# The interface between a nanobody and the thiamine biosynthesis protein ThiS

## The covered surface

The nanobody covers a largely hydrophobic stretch of β-strands on the thiamine biosynthesis protein ThiS from Eubacteriales, together with a loop leading into a helix and the beginning of the C-terminal tail. All structures and outcomes described here come from a predictive model, and none has been tested experimentally.

The target sequence is: MRVIVNGREEILAEGLPLRDFIHSKGLVPEAYVFMLNDRVLARDELDRIFLKENDRLEILRFVGGG

The starting nanobody is: QVQLQESGGGLVQAGGSLRLSCAASGITDGRYVMAWYRQTPGKQRERIAIILDGGVTYYVDSVKGRFTISRDDAKNTMYLQMNSLIPEDTAVYYCNLNLIGSRSVDSFWGRGTQVTVSS

In silico complex, binder last:
């Protein structure tokens, strides 16, 4: 299935869980804001989201000094 | 209740500059993300800049180097400095705020402010 990640196309396994995608990229979820189709995701939502054909995922790294 | 009020829109000649402001009230403690969107008639609304708590910013390619998003936490105000404006920047600009919770996100929008860039 085709998903747009940070503006770039990726071909992913059908019905891939978002948590598994995050893990496969080596990301620490607490360091990022995740947006799916222009919607910001709550922290607990990461466990319940399954990626679909043509989803747009944006992964924004929080780097602030706090 | 979070409320957002945009200001600073108007008519400007190509090559000119404008500074948009978004005053926020009713923000409670918690992590939030603010953004500027714009929309032209017949097109979907587009996020053009986002600022995270802590001050980290992201931009779409069409505005990088020309637009700067910033915030003044003491005033609860976000800004968009728009330089080197071109007619393609003509749109209604919207302020957006997302309060990020463990189980839900609350999203708030301003009413929008018109920016018109003449050639």
């Amino acid at each position: 299935m085709r998903v747009i990640v940070n503006g770039r196309e990726e071909i992913l396994a059908e019905g891939l869980p978002l948590r598994d995608f995050i893990h496969s990229k080596g990301l620490v979820p607490e360091a990022y804001v995740f947006m799916l189709n222009d919607r910001v995701l709550a922290r607990d939502e990461l466990d319940r989201i399954f990626l679909k054909e043509n989803d747009r995922l944006e992964i924004l790294r929080f780097v602030g000094g706090g | 209740q979070v409320q957002l009020q945009e200001s600073g829109g108007g008519l400007v000649q190509a090559g000119g500059s404008l500074r948009l402001s978004c005053a926020a009230s009713g923000i409670t403690d918690g992590r939030y993300v603010m953004a500027w969107y714009r929309q032209t008639p017949g097109k979907q609304r587009e996020r053009i800049a986002i600022i995270l708590d802590g001050g980290v910013t992201y931009y779409v390619d069409s505005v990088k180097g020309r637009f700067t998003i910033s915030r003044d936490d003491a005033k609860n105000t976000m800004y968009l400095q728009m330089n080197s404006l071109i007619p393609e920047d003509t749109a209604v600009y919207y302020c957006n705020l997302n309060l990020i919770g463990s189980r839900s996100v609350d999203s708030f929008w301003g009413r929008g402010t018109q920016v018109t860039v003449s050639s």

Numbering is sequential along each chain and follows no antibody scheme. The target's strands present V33, M35 and L60 to binder residues V33, R47, I50, L52 and Y58, and the framework residue R47 also forms salt bridges with target D38 and E58. CDR2 reaches the tail at target F62 and V63, while CDR3 follows the target from V40 to D44. Each trial makes substitutions in the baseline, the best nanobody found up to that point.

## The loop, strands and tail

Trial 1 combines R31I, V56A, I100V and V105T. Initially, binder R31 grazes target E30 and F62, V56 rests on target V63, I100 meets target V33 and V40, and V105 lies along target V40, L41 and A42. The combination is predicted to be beneficial and becomes the baseline. I31 packs against target F62, A56 keeps its predecessor's contact, and T105 hydrogen-bonds to the backbone of target V40 and A42. These gains may outweigh looser packing by V100 and a lost hydrogen bond from binder S102 to target R43, although no substitution can be credited alone.

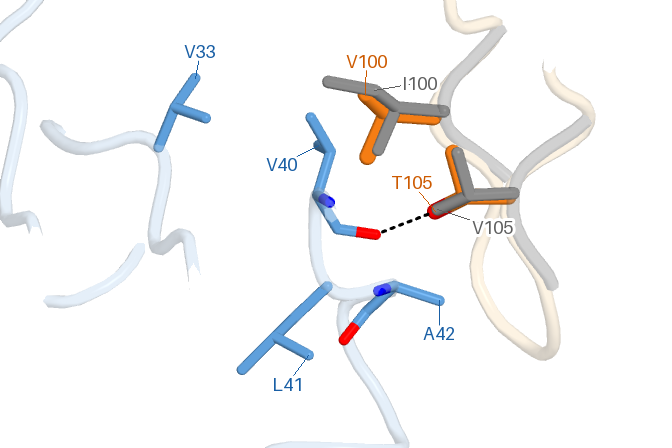
V105T and I100V are shown beside target V33, V40, L41 and A42, with old side chains in gray, new ones in orange and target residues in blue. In every panel, a dashed line is a polar contact in that particular model; the text counts only contacts that most of the models share.

Trial 2 introduces I50A and G54E. Binder I50 sits against target M35 and L60, whereas G54 only brushes target V63. By the model, the variant is far less likely to bind, and it is discarded. No reliable binding arrangement emerges. Alanine plausibly leaves a gap over the hydrophobic strands, though the glutamate may also contribute.

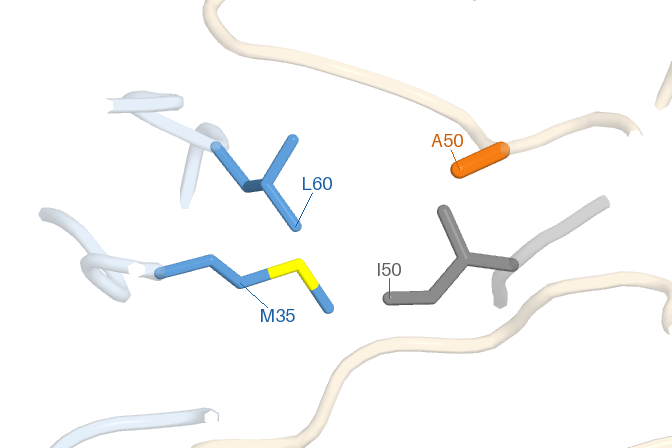
I50A is shown with target M35 and L60.

In trial 3, D53E lengthens a residue at the edge of target F62, and S102T alters one whose backbone hydrogen-bonds to that of target D44. The pair is predicted to be neutral, so the baseline stands. E53 remains peripheral, and T102 bonds to the backbones of target R43 and D44. Such main-chain bonds need no particular side chain, which may explain the tolerance.

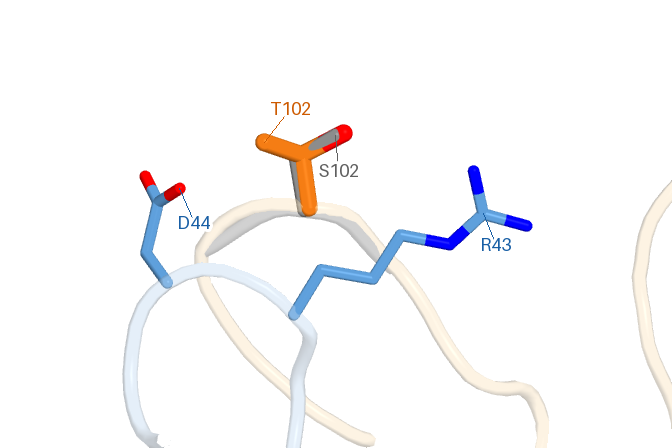
S102T appears beside target R43 and D44.

Trial 4 makes Y58L, V100G, S102R and S104G. Binder Y58 lies on target L60 and hydrogen-bonds to the backbone of target R61. V100 skims target V40 through A42, S102 bonds to target D44, and S104 grazes target A42. The set is expected to hurt greatly and is dropped. The model cannot place this variant with confidence. Leucine lacks the tyrosine's ring and hydroxyl, and the glycines may loosen CDR3, but the effects cannot be separated.

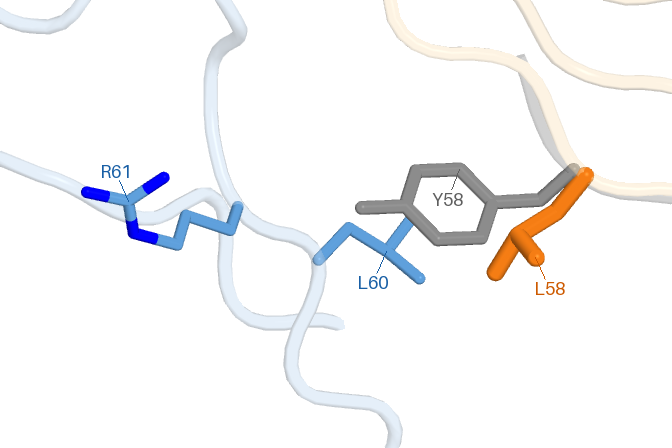
Y58L is shown near target L60 and R61, with the variant laid onto the earlier design's pose.

Trial 5 brings together L52K, D53S, S102D and R103D. Binder L52 nestles among target V33, L60 and F62, with D53 just reaching that phenylalanine. S102 bonds to target D44, and R103 lightly contacts target A42, D44 and R48. These substitutions are predicted to destabilize the complex severely and are not kept. No dependable complex is available to inspect, but placing a charged lysine in a hydrophobic cluster is a likely cost.

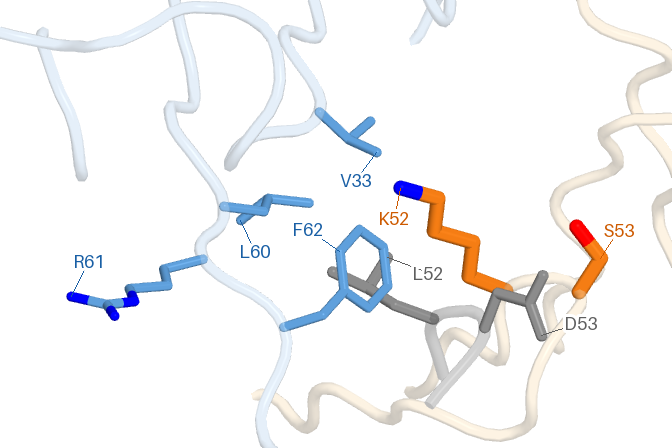
L52K and D53S are drawn with target V33, L60, R61 and F62.

## CDR3 along the loop and helix, with its CDR2 partners

Trial 6 changes CDR3 through V100I, G101S, S102D and S104D. Binder V100 and S104 touch the target loop lightly, while G101 and S102 pair with the backbones of target R43 and D44, respectively. Predicted binding is essentially unchanged, and the baseline is retained. I100 regains packing against target V33 and V40, S101 and D102 preserve the backbone pairing, and D104 stays marginal. The segment seems tolerant, although gains and losses could be cancelling.

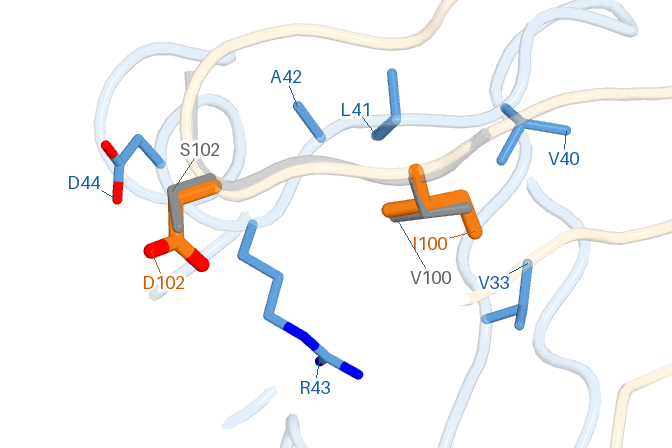
S102D and V100I are shown with target V33 and V40 through D44.

Trial 7 pairs N98L with T105V. Both original residues lean on target V40, and T105 also bonds to the backbone of target V40 and A42. The pair is expected to hurt and is set aside. Both replacements still contact target V40, and V105 packs against target A42, but its side chain cannot make the hydrogen bonds. Losing a polar group at either position may be responsible.

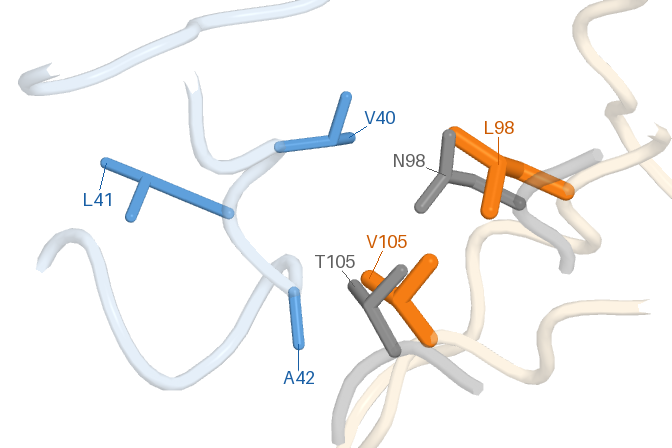
T105V and N98L appear alongside target V40, L41 and A42.

In trial 8, A56G removes a methyl group resting on target V63, and S102D replaces the serine paired with target D44. The model makes this variant less likely to bind, so it is not adopted. G56 hardly reaches target V63, whereas D102 keeps the backbone bond. Since S102D is tolerated in trial 6, albeit in different company, lost packing or added flexibility at position 56 is the likelier cause.

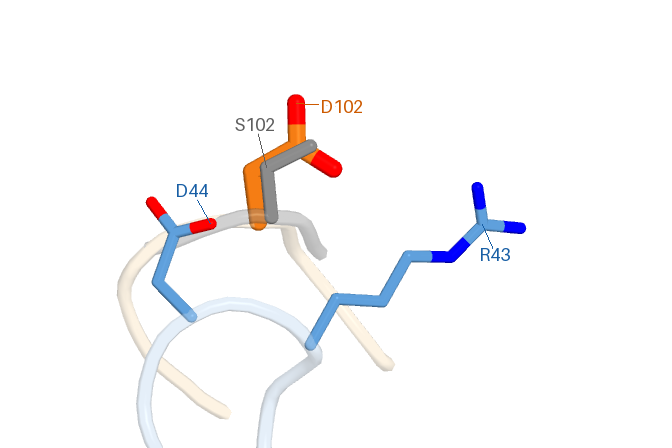
S102D is drawn next to target R43 and D44.

Trial 9 tests Y58I and S102H, replacing the tyrosine that engages target L60 and R61 and the serine bonded to target D44. The predicted effect is strongly deleterious, and the baseline remains. The nanobody has no well-defined position on the target. Because position 102 accepts other residues, suspicion falls on losing the tyrosine, as in trial 4, though histidine is not cleared.

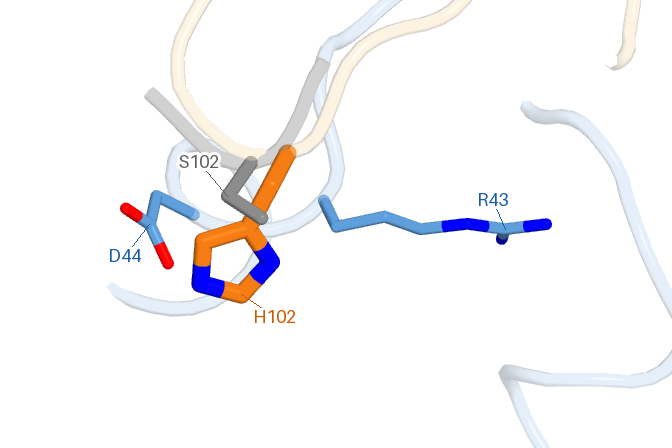
S102H is shown with target R43 and D44.

Trial 10 enlarges two CDR2 side chains with I50F and A56I. Binder I50 covers target M35 and L60, and A56 meets target V63. Marked destabilization of the complex is predicted, and neither substitution is carried forward. The model finds no convincing fit. Both replacements are hydrophobic, so size or shape is the probable difficulty.

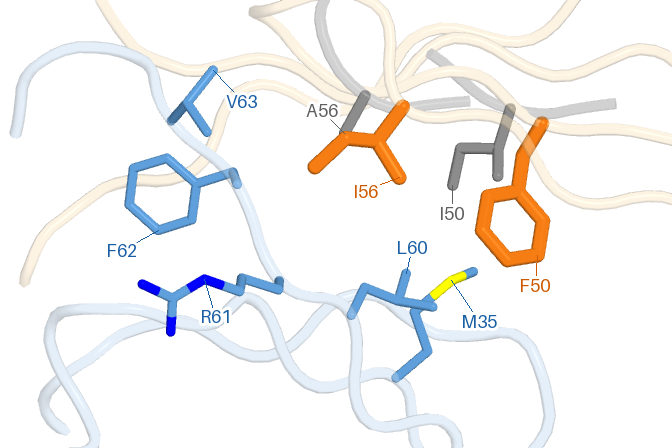
A56I and I50F are drawn with target M35 and L60 through V63.

Trial 11 applies S102P and T105V to the residues that hydrogen-bond to the target backbone at D44 and at V40 and A42, respectively. Together they are expected neither to help nor to hurt, and the baseline is unchanged. P102 makes backbone bonds with target R43 and D44, and V105 packs along target V40, L41 and A42. Packing can apparently stand in for the threonine's hydrogen bonds here, which points tentatively to N98L as the liability in trial 7.

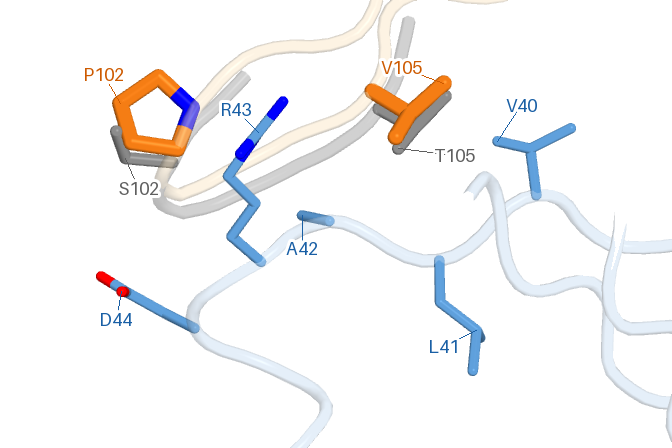
T105V and S102P appear with target V40 through D44.

Trial 12 combines I50L, A56F, N98F and T105Y. Binder I50 contacts target M35 and L60, A56 contacts target V63, and N98 and T105 converge on target V40. This design is much less likely to bind, by the model, and is rejected. Its placement is too uncertain to assign contacts. Three new aromatic rings may overcrowd sites occupied by compact residues.

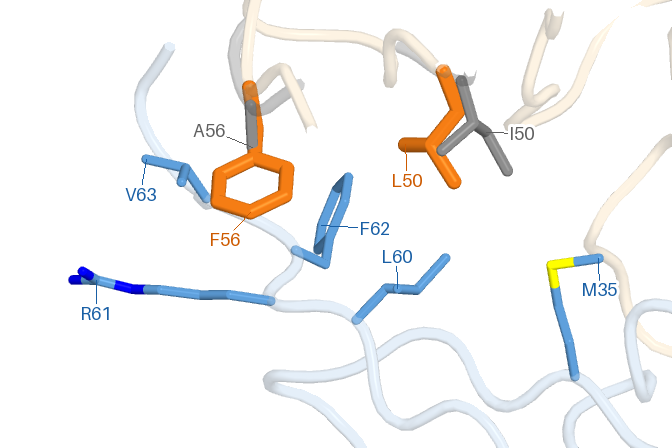
A56F and I50L are shown beside target M35 and L60 through V63.

Trial 13 introduces S102K and S104H. Binder S102 holds target D44 through the backbone, and S104 only brushes target A42. The pair is predicted to stabilize the complex and forms the new baseline. K102 bonds to the backbones of target R43 and D44, packs against that aspartate and forms a salt bridge with it. H104 remains marginal. Pairing a long, positive side chain with the acidic helix residue is a plausible explanation, although the lysine is not tested alone.

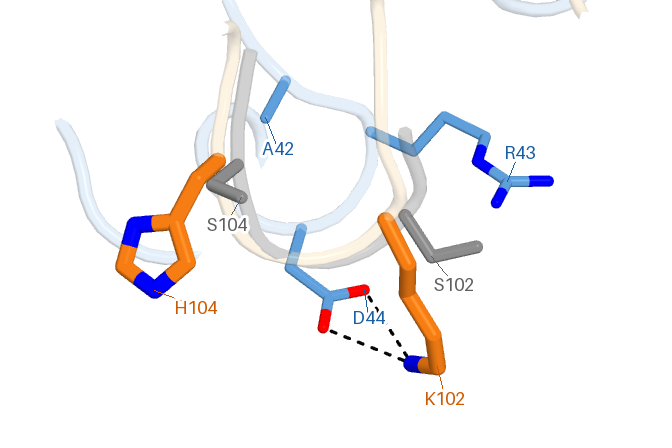
S102K and S104H are drawn with target A42, R43 and D44.

Trial 14 makes H104P and T105V, where H104 grazes target A42 and T105 bonds to the backbone of target V40 and A42. The change is expected to hurt substantially and is not retained. V105 packs along the target loop, but P104 has no persistent contact, and binder K102 loses its backbone bonds to target R43 and D44 and its packing on the latter. Given the tolerance of T105V in trial 11, proline at 104 probably distorts CDR3.

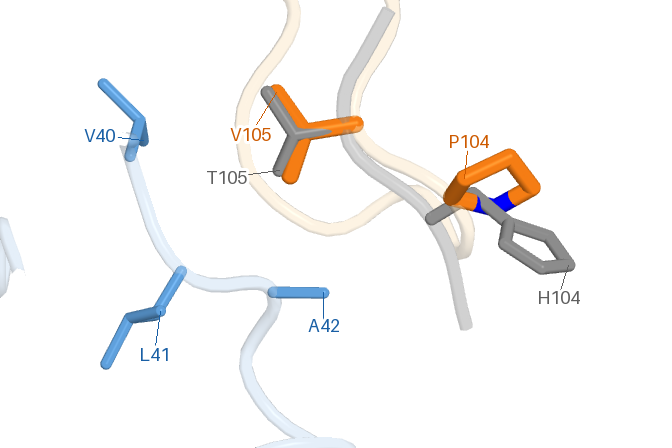
T105V and H104P appear beside target V40, L41 and A42.

## Around target L60 and F62, and across to CDR3

Trial 15 tests L52I and T105E. Binder L52 sits among target V33, L60 and F62, and T105 hydrogen-bonds to the target loop. The prediction is strongly deleterious, leaving the baseline in place. No trustworthy binding geometry results. Isoleucine branches closer to the backbone and may fit the cluster poorly, while glutamate may be too long and charged to lie beside target V40.

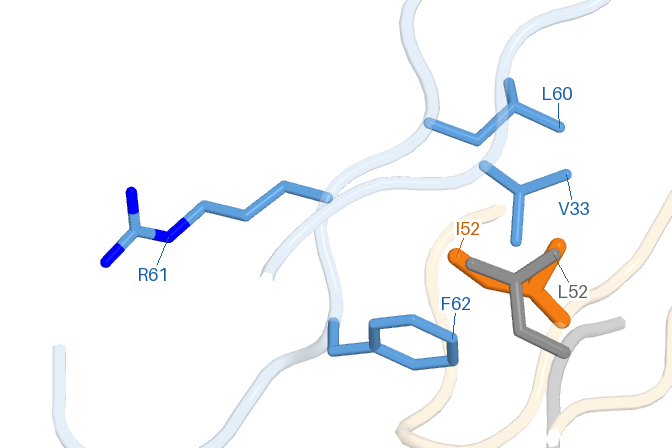
L52I is shown with target V33, L60, R61 and F62.

In trial 16, D53F and R103F replace charged residues at the rim, where D53 skims target F62 and R103 skims target A42, D44 and R48. Binding becomes far less likely in the model, and the pair is dropped. F53 gains no real packing. F103 rests on target D44 and makes a backbone hydrogen bond to target R48, while binder K102 loses its bond to target R43. These mixed changes do not explain so large a decline.

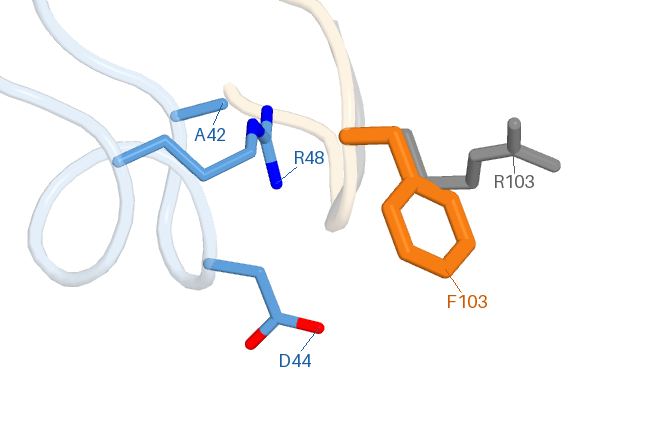
R103F is drawn with target A42, D44 and R48.

Trial 17 pairs A56I with V100A. In this baseline, A56 lies against target F62 and V63, and V100 lightly touches target V40 through A42. The substitutions are predicted to destabilize the complex greatly and are discarded. I56 retains only target V63, and A100 just reaches target V40. Binder L52 also loses target F62, and G101 loses its bond to target R43. Extra bulk in CDR2, reduced bulk in CDR3 or both may shift the nanobody.

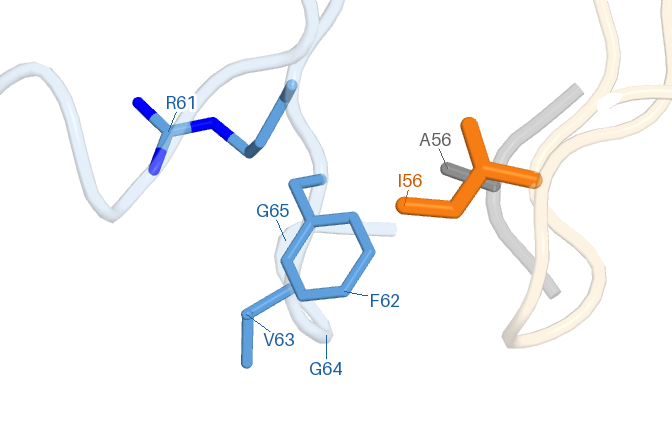
A56I appears with target R61 through G65.

Trial 18 introduces Y58W and H104E. Binder Y58 engages target L60 and the backbone of target R61, while H104 is at the fringe of target A42. A large deleterious effect is predicted, so the baseline holds. The model does not settle on a complex. Tryptophan may be unable to reproduce the tyrosine's geometry, consistent with trials 4 and 9, although the added negative charge could also matter.

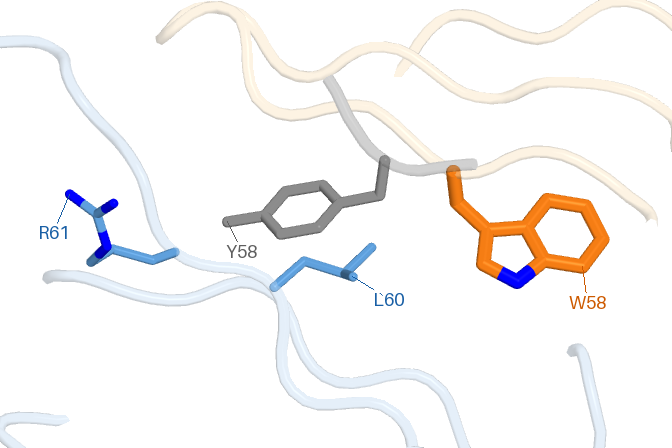
Y58W is shown beside target L60 and R61.

Trial 19 makes I31M and T57A. Binder I31 rests on target F62, whereas T57 has no lasting contact with the target. The pair is expected to help and is adopted as the baseline. M31 still meets target F62, and A57 remains out of contact. Flexible methionine may fit the aromatic ring better, or alanine may act indirectly on CDR2, but the contacts do not reveal the cause.

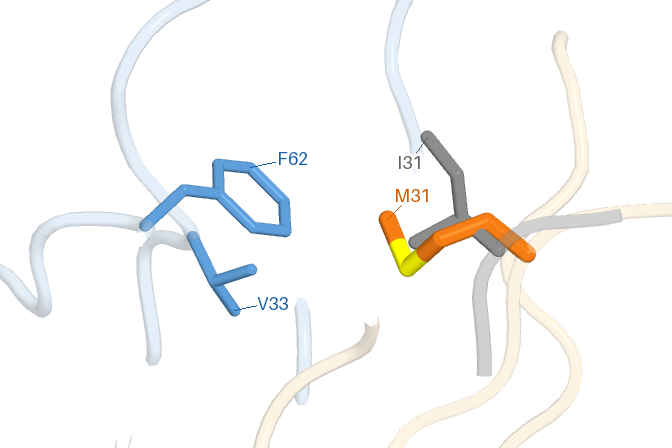
I31M is drawn with target V33 and F62.

## The interface as a whole

The best design overall is that of trial 19, which carries R31M, V56A, T57A, I100V, S102K, S104H and V105T relative to the start. By the model, it is far more likely to bind than the starting nanobody, although its interface is predicted with only moderate confidence.

Its sequence is: QVQLQESGGGLVQAGGSLRLSCAASGITDGMYVMAWYRQTPGKQRERIAIILDGGAAYYVDSVKGRFTISRDDAKNTMYLQMNSLIPEDTAVYYCNLNLVGKRHTDSFWGRGTQVTVSS

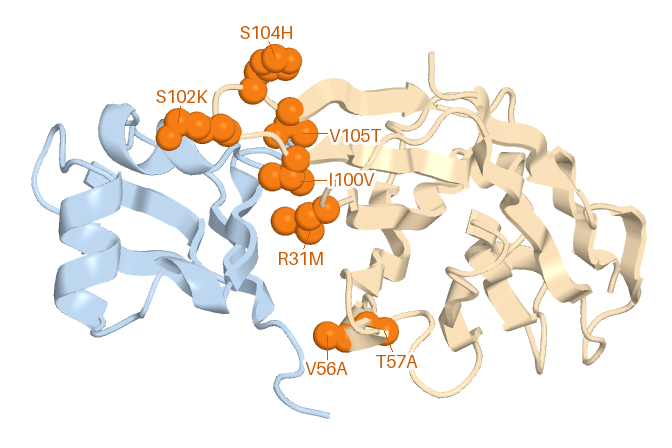
The whole final complex is shown with the target in pale blue, the binder in pale orange and the side chains that differ from the start as orange spheres.

The predictions favor a closely fitted hydrophobic surface over the target's strands. Binder I50 covers target M35 and L60, L52 sits among target V33, L60 and F62, and Y58 combines packing with a hydrogen bond to the backbone of target R61. Every variant altering one of these three is predicted to fare far worse, though each also carries other substitutions. Binder V33 and R47, the latter paired with target D38 and E58, belong to the interface but are never varied. Beside target F62, the favored designs have a hydrophobic residue at binder position 31 and a small alanine at 56.

Along the target's loop and helix, the predictions favor a CDR3 that keeps its backbone paired with target R43 and D44 through positions 101 and 102. Position 102 accepts several side chains, and the best design has a lysine that packs against target D44, although the salt bridge of trial 13 is absent from the final model. Near target V40, the preferred binder residues are N98, valine or isoleucine at 100, and a compact residue such as threonine at 105. The predictions argue against charge or altered shape in the hydrophobic center, glycine or bulky residues at 56, large side chains at 98 and 105, trimming position 100 below valine, paired phenylalanines at 53 and 103, and proline at 104.